The target is a sulfotransferase family protein from Paracoccaceae. Its site combines an acidic strand, available for backbone pairing, with neighbouring helices and loops that offer both nonpolar and charged side chains.

Target sequence: MEMIYHIGAHCTDEGRLLKCLLKNRGTLSRQGIIVPAPGRYRPVLREMLISLRGQAASAEQQQIILDAVMDEDTADRLIFSNESFLCMAQKVLDQHMLYPMAGEKSNWLSQLFPDAPCTFFLALRNPATFIPALFQRSNEKDFATFVAGVDPMRLAWSDMVRRIRNANPQVELVVWCNEDTPLIWDELLQVLSGHDGSVELRGSLDFLSTLMSEAGFKRLSAYLETNPPTDLVQRRKVIAAFLDKYAIPEAVEEELDLPGWTPELVDALTARYEEDLFVIEALEDVQFLAP

The starting design is a 79-residue minibinder: MAFRFEAERVDEGRIRIRIRYPAEGSERFFELLDRYEEDPDSLDDDEQIELLRFAPGIAEEDISEETVPELFRKYFRRS

The two are predicted to dock like this:
């Protein structure tokens, strides 16, 4: 049985991947792929992680988890999703790092089923939009207090990825840019779910429908129906063209009034993010999903 | 990467951040697609080739002067 954890990051897909997997849980279950509703596992996993504090779970403790999340006697793949697996959102930015405790906390997850194959799934996001998104979700009313003197130019996803990998040398790690999600949605669903491709998952266009006008989405859907995809490069080219033409402002724009958040800082953070992504893509033990 | 970020000043103290998904030839694609949808017979052979390069069911290497008439009829015929 493979253990699959979608561990974040915060403020990335906002549960859209999990929602789509749950929509297909009957089809996936017939392939031995179990996607539990989060209410079945999030409390019990949190309690166990706190109690164990990185110790390996006993066979009895593992059975308590399995009894809570599956009605089946066996499964080939069990998928958990929680953006807060590694920490609460308030702990993401600390010590001039993104997720300073990610190595330790991800290791605690892997120790829940210490003898099972384990894979982590992690979306990254441009710090220029990620930090404001974290602030907007927080209880803090003052942005300067929220960032607490952290220099955003020092933040690197590659440092977080290395901490996770170093703490978990036997765990597989799958990473992607949240910004690429509209173009890689189908591939991401397939890799995350592990289905054998003999079935078509429902809702493969649901995410795109939220990003563009009703007219644009109808036109895209009709175009793809007439031209069923067999070439991934051309499919992504078409999706990008429709998205660029028909994207609704709410999906692709945000306005910010935050101290120090200038176009120059956004450009610098963006360049830093792009450089950092090249570093991550070059890591040998990380699967990077890109268009 | 498939995205581009654009940032600009909107107002005193306010900025706008926009994400774009540029696609090479997309403006031309929609120009041809608009013409095709209005009148399927309006495209010449070269314009048909340009549209076929956006057909997600066709690999770029399968598009040639020899295959264009049949491929265009198959994927862009009137419904």

Its second strand pairs with the target's strand, while its first strand, loops and helices cover the surrounding surface. Every swap is made in the binder, on the current lead, meaning the best design so far. All structures and binding effects here are predicted by computation, not measured in a laboratory.

Problem: What does Phe76Tyr do in the binder's final loop?

Solution: The variant is predicted to bind better and becomes the current lead. Phenylalanine rests against target Tyr223. Tyrosine keeps that contact, adds a hydrogen bond to the same residue and reaches target Asn227. The hydroxyl probably suits this partly polar patch, although nearby contacts also shift.

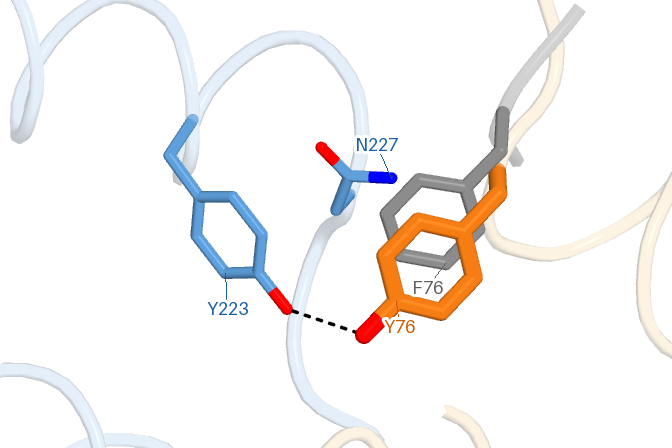
Phe76Tyr beside target Tyr223 and Asn227, with the old side chain gray, the new one orange and target residues blue. Each close-up shows one of several predicted models, with close polar atoms joined by dashes; a bond that most other predictions lack is treated as absent in the text.

Problem: How do Ser26Ile and Phe30Leu fare in the first helix?

Solution: Predicted binding is far worse. Ile26 adds contact with target Ala240, but Leu30 keeps only target Ala241 and Lys245, giving up Arg219, Phe242 and Tyr246. Losing the broad aromatic ring may be the cost, though neither swap is tested alone.

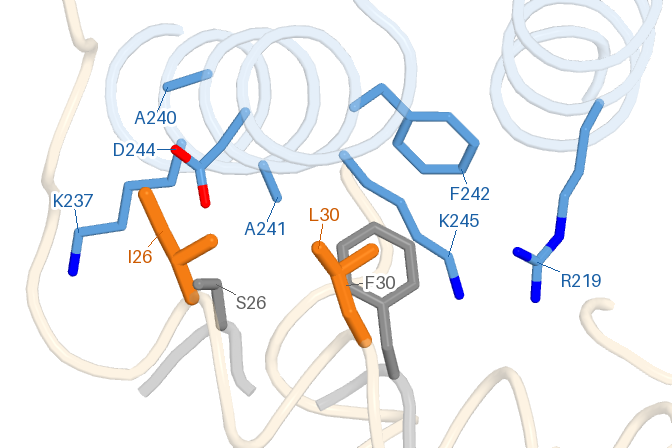
Phe30Leu and Ser26Ile near target Arg219, Ala240, Ala241, Phe242 and Lys245.

Problem: What follows from Ile19Leu in the second strand and Glu50Tyr in the second helix?

Solution: The variant is predicted to bind about as well, and the current lead stays. Leucine, like its isomer, touches target Glu179 and Val252 and pairs its backbone with Val252. Position 50 has no lasting target contact either way.

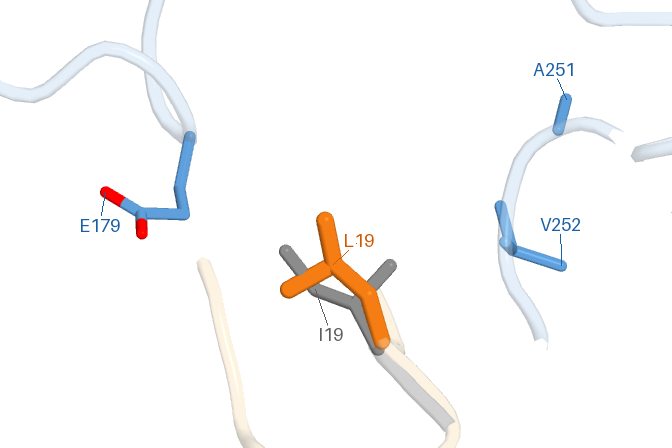
Ile19Leu beside target Glu179 and Val252.

Problem: What happens with Phe3Asp, Ile17Trp, Tyr21Trp and Glu37Trp together?

Solution: This combination is predicted to bind worse. In the opening loop, Asp3 loses the ring's contacts with target Cys177, Glu179, Asp180 and Tyr273, an acidic patch unlikely to welcome another carboxylate. In the first helix, Trp37 forfeits a salt bridge to target Arg219. Trp17 and Trp21 find new nonpolar partners, including target Leu256 and Leu183 respectively, apparently without compensating.

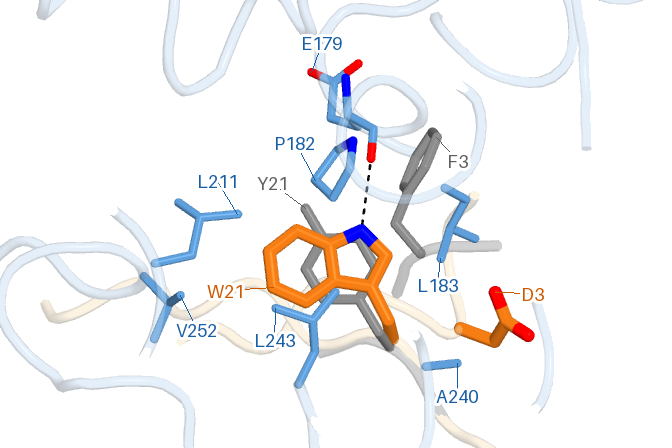
Tyr21Trp and Phe3Asp near target Glu179, Pro182, Leu183 and Leu243.

Problem: What does Gly13Lys do in the turn between the strands?

Solution: Predicted binding is essentially unchanged, so the swap is set aside. Both residues only graze target Leu256 and Asp257, and the added charge forms no salt bridge.

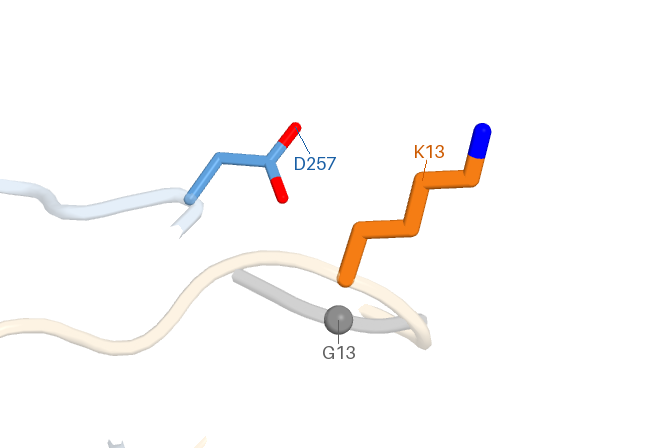
Gly13Lys beside target Asp257.

Problem: How do Met1Arg at the N-terminus and Pro56Phe in the second helix fare?

Solution: The variant is predicted to bind better, and both swaps enter the current lead. Arg1 stays against target Leu277 and trades contact with target Glu274 for a salt bridge to Glu281. Phe56 gives up proline's packing and backbone hydrogen bond with target Thr230 to lie along target Asn227, Pro228 and Pro229. The charge pair, the wider packing or both could account for the gain.

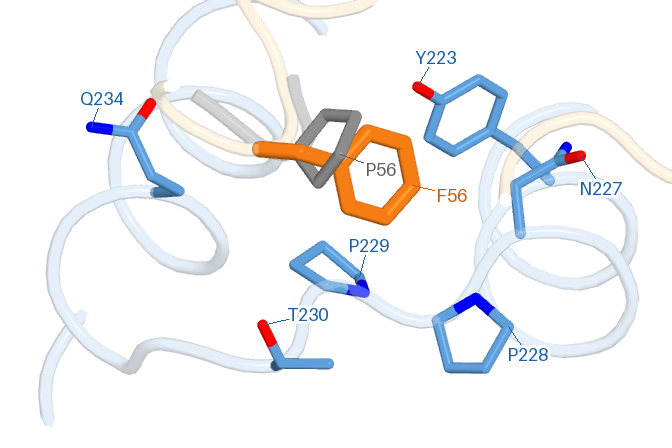
Pro56Phe beside target Asn227, Pro228, Pro229 and Thr230.

Problem: What comes of Arg18Ile, Tyr21Met, Ser26Val and Asp34Gln?

Solution: Binding is predicted to be far worse. Ile18 and Gln34 lose salt bridges to target Glu253 and Arg219. Met21, just past the second strand, loses tyrosine's hydrogen bonds to target Glu179 and Asp244, and binder Arg20 also loses its bridge to Asp244. Val26 newly touches that aspartate, but probably cannot offset so many missing polar links.

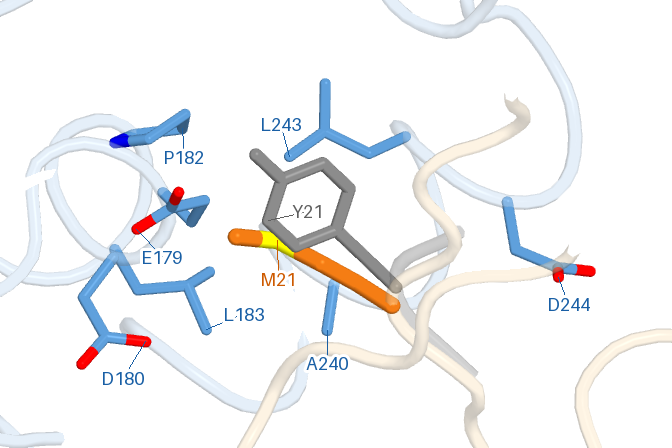
Tyr21Met among target Glu179, Pro182, Leu183 and Asp244.

Problem: What is the effect of Arg1Lys with Ala55Lys?

Solution: The pair is predicted to bind far worse. Lys1 bridges to target Glu274 instead of Glu281. In the second helix, Ala55 only brushes the target, whereas lysine meets target Asn227, and binder Tyr76 loses its hydrogen bond to target Tyr223. The longer side chain may disturb this corner, but the two effects are not separated.

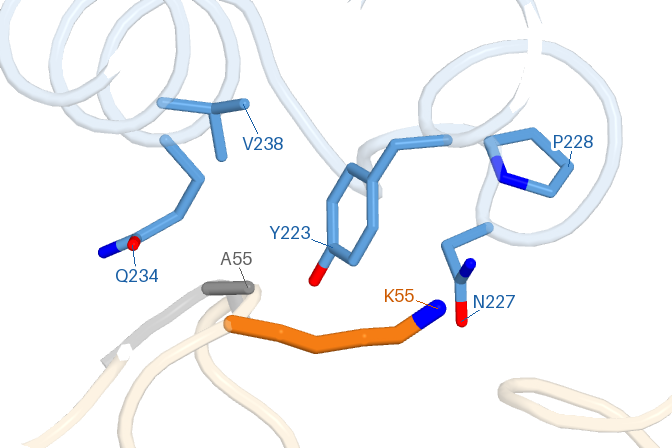
Ala55Lys near target Tyr223, Asn227, Gln234 and Val238.

Problem: How does the binder respond to Phe3Met and Tyr76Met?

Solution: It is predicted to bind worse. Met3 retains target Cys177 and Glu179 but loses Asp180 and Tyr273. Met76 loses both packing and hydrogen bonding with target Tyr223. Flexible chains seem to be poor substitutes for flat rings at one or both positions.

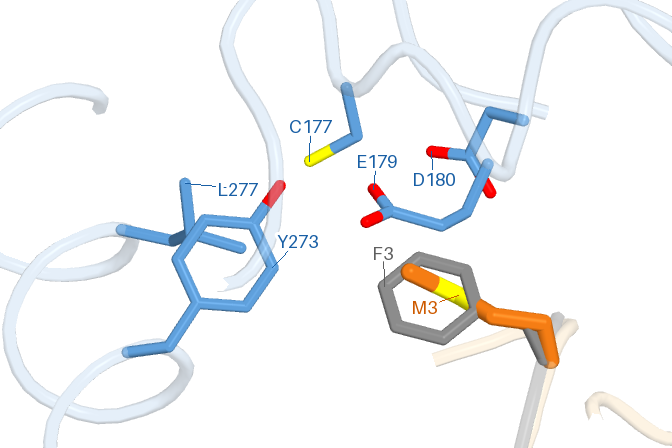
Phe3Met beside target Cys177, Glu179, Asp180 and Tyr273.

Problem: What do Gly13Lys, Ile19Leu, Ala23Val and Ser79Pro do together?

Solution: The variant is predicted to bind better, and all four swaps join the current lead. In the loop before the first helix, Ala23 touches only target Ala241, while branched valine also reaches Lys237 and Ala240. Lys13 remains peripheral, Leu19 preserves its contacts, and position 79 still has no steady partner. Fuller packing by Val23 is a plausible explanation, but no variant isolates it.

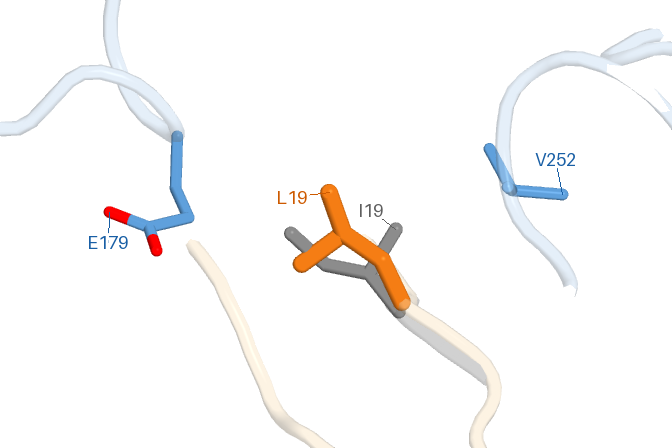
Ile19Leu against target Glu179 and Val252.

Problem: What happens with Arg14Gln in the second strand plus Tyr21Phe?

Solution: Predicted binding stays about level, and neither swap is kept. Gln14 replaces a salt bridge to target Glu255 with a hydrogen bond. Phe21 loses the hydroxyl's bond to the backbone of target Glu179, but keeps its other contacts and adds target Leu183. This suggests the ring matters more than the hydroxyl.

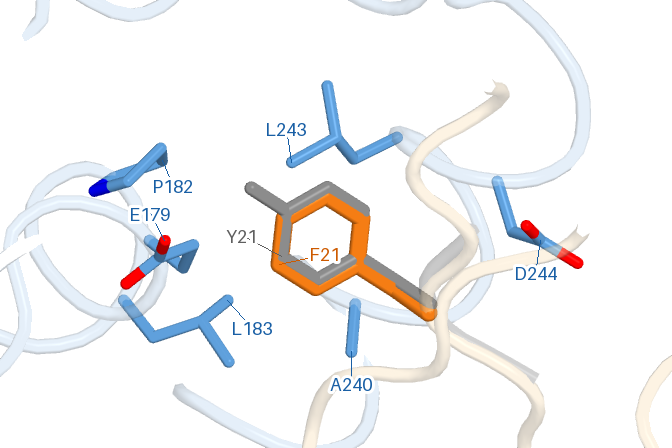
Tyr21Phe among target Glu179, Leu183, Ala240 and Leu243.

Problem: And if Tyr21Phe is paired with Arg16Lys?

Solution: Again the variant is predicted to bind about the same, leaving the current lead in place. Phe21 behaves as before. Lys16, in the second strand, touches target Glu255 without arginine's salt bridge, so that bridge appears dispensable here.

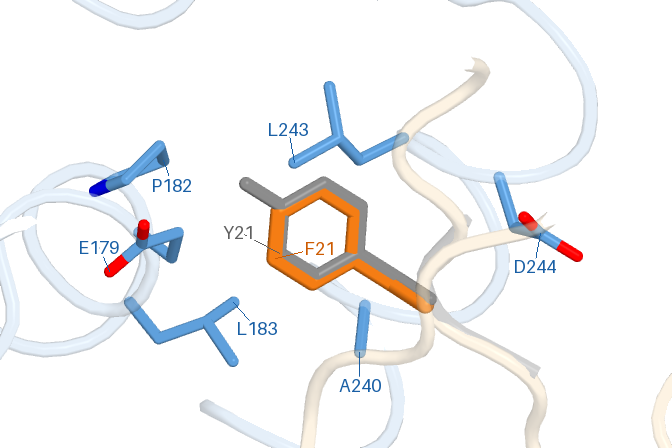
Tyr21Phe near target Leu183, Ala240, Leu243 and Asp244.

Problem: What does Arg14Thr do alone?

Solution: It makes little difference to predicted binding and is not retained. Threonine rests against target Glu255, losing the salt bridge and the contact with target Asp257. Binder Arg16 still pairs with Glu255, which may explain the tolerance.

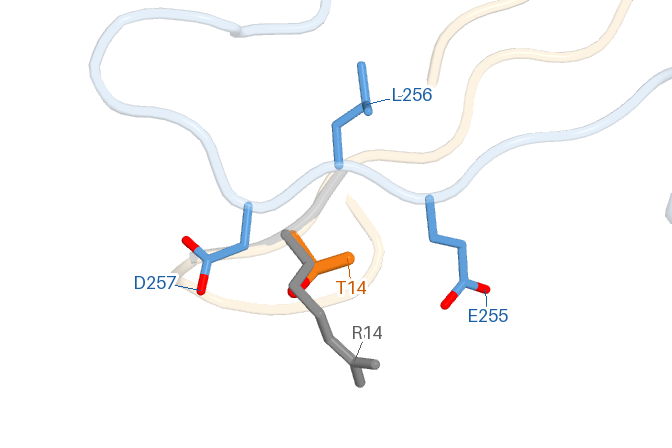
Arg14Thr beside target Glu255, Leu256 and Asp257.

Problem: How do Leu19Glu, Val23Thr, Phe56Val and Tyr76Asn fare?

Solution: Together they are predicted to bind worse. Glu19 keeps its backbone pairing but puts a negative charge near target Glu179, where repulsion is likely. Thr23 loses target Ala240, Val56 only skims the loop that phenylalanine covered, and Asn76 lets go of target Tyr223 and Asn227. Any of these could contribute.

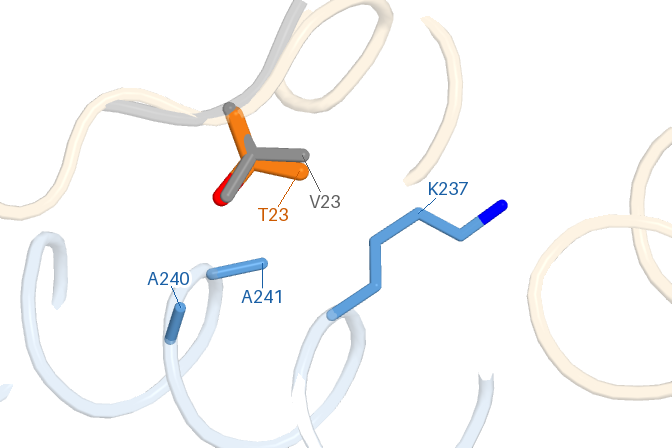
Val23Thr beside target Lys237, Ala240 and Ala241.

Problem: What about Ala2Met in the opening loop with Ile15Val in the second strand?

Solution: No real change in binding is predicted, so the current lead stands. Met2 settles against target Leu183 and Pro291, which alanine hardly reaches. Val15 preserves backbone pairing with target Leu256 and contact with Trp261, Thr262 and Pro263. The contacts do not explain why the extra packing brings no gain.

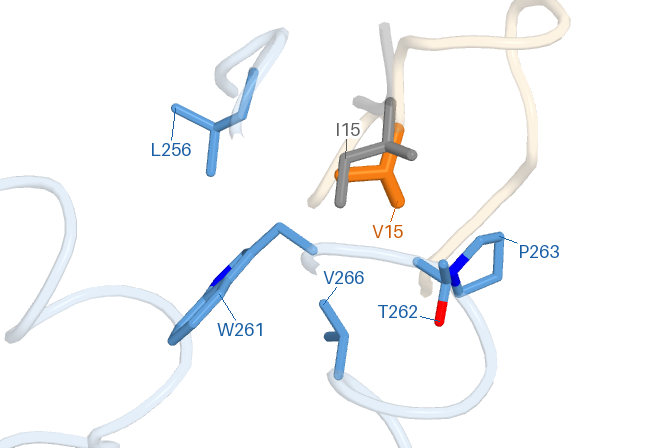
Ile15Val near target Leu256, Trp261, Thr262 and Pro263.

Problem: What results from Ala2Leu, Glu8Ile, Phe54Tyr and Tyr76Met?

Solution: Predicted binding is worse. Leu2 gains packing against target Leu183 and Pro291, while position 8 in the first strand stays marginal. In the second helix, Tyr54 leaves target Lys237 and Ala241 and makes a backbone hydrogen bond to Gln234. Met76 loses target Tyr223. Both variants carrying Tyr76Met fall behind, which is suggestive, though each includes other swaps.

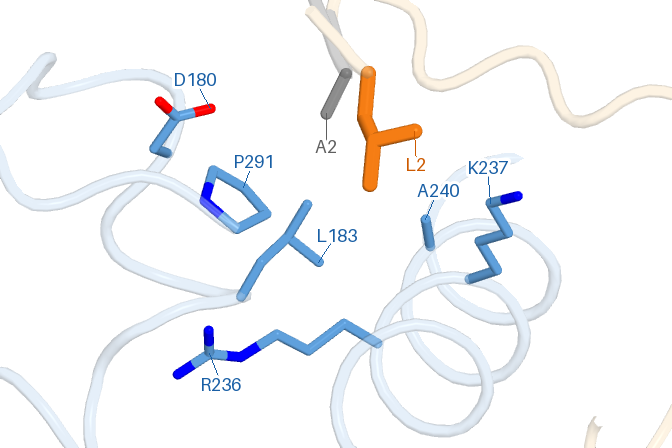
Ala2Leu near target Asp180, Leu183 and Pro291.

Problem: What does Arg77Lys do in the final loop?

Solution: The variant is predicted to bind much the same and is not adopted. Either residue leans on target Thr226 and bonds through its backbone to target Asn227, so arginine's particular charged tip seems unnecessary.

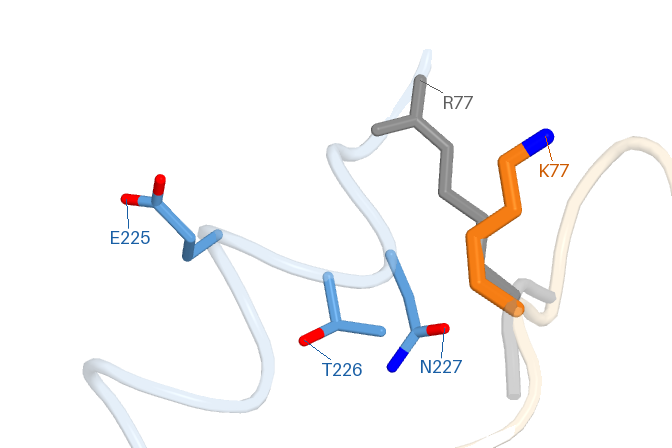
Arg77Lys beside target Glu225, Thr226 and Asn227.

The best design carries Met1Arg, Gly13Lys, Ile19Leu, Ala23Val, Pro56Phe, Phe76Tyr and Ser79Pro. It is predicted to bind far better than the starting design, with a confidently modelled interface.

Final sequence: RAFRFEAERVDEKRIRIRLRYPVEGSERFFELLDRYEEDPDSLDDDEQIELLRFAFGIAEEDISEETVPELFRKYYRRP

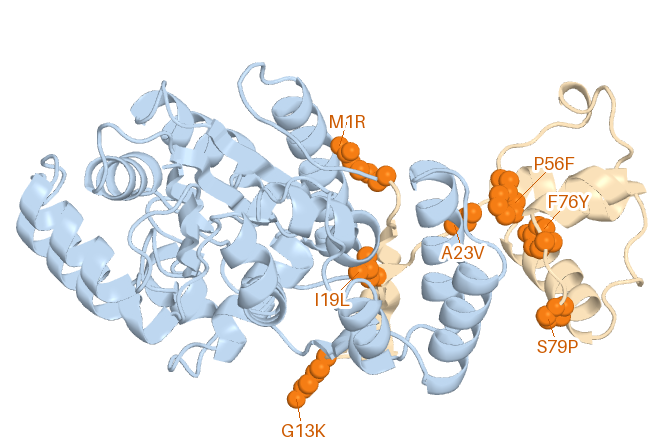
The final complex, with the target pale blue, the binder pale orange and side chains that differ from the start as orange spheres.

For this target, the predictions favor a binder strand whose nonpolar residues 15, 17 and 19 pair their backbones with target Leu256, Glu254 and Val252. Around it they favor aromatic rings: binder Phe3 against target Tyr273, tyrosine or phenylalanine at binder position 21 against target Leu243, binder Phe30 and Phe54 around target Ala241, and binder Phe56 along target Asn227 and Pro229. The clearest single preference is binder Tyr76, hydrogen bonded to target Tyr223; most others rest on combined swaps.

The favored design also has valine at binder position 23 and complementary charges, with binder Arg1, Arg18 and Arg20 facing target acids and binder Asp34 and Glu37 facing target Arg219. Binder positions 13, 14, 16 and 77 tolerate the swaps tried. The predictions argue against removing interface rings, stripping several salt bridges at once, placing acids beside target Glu179 and, more tentatively, putting a long charged side chain at binder position 55.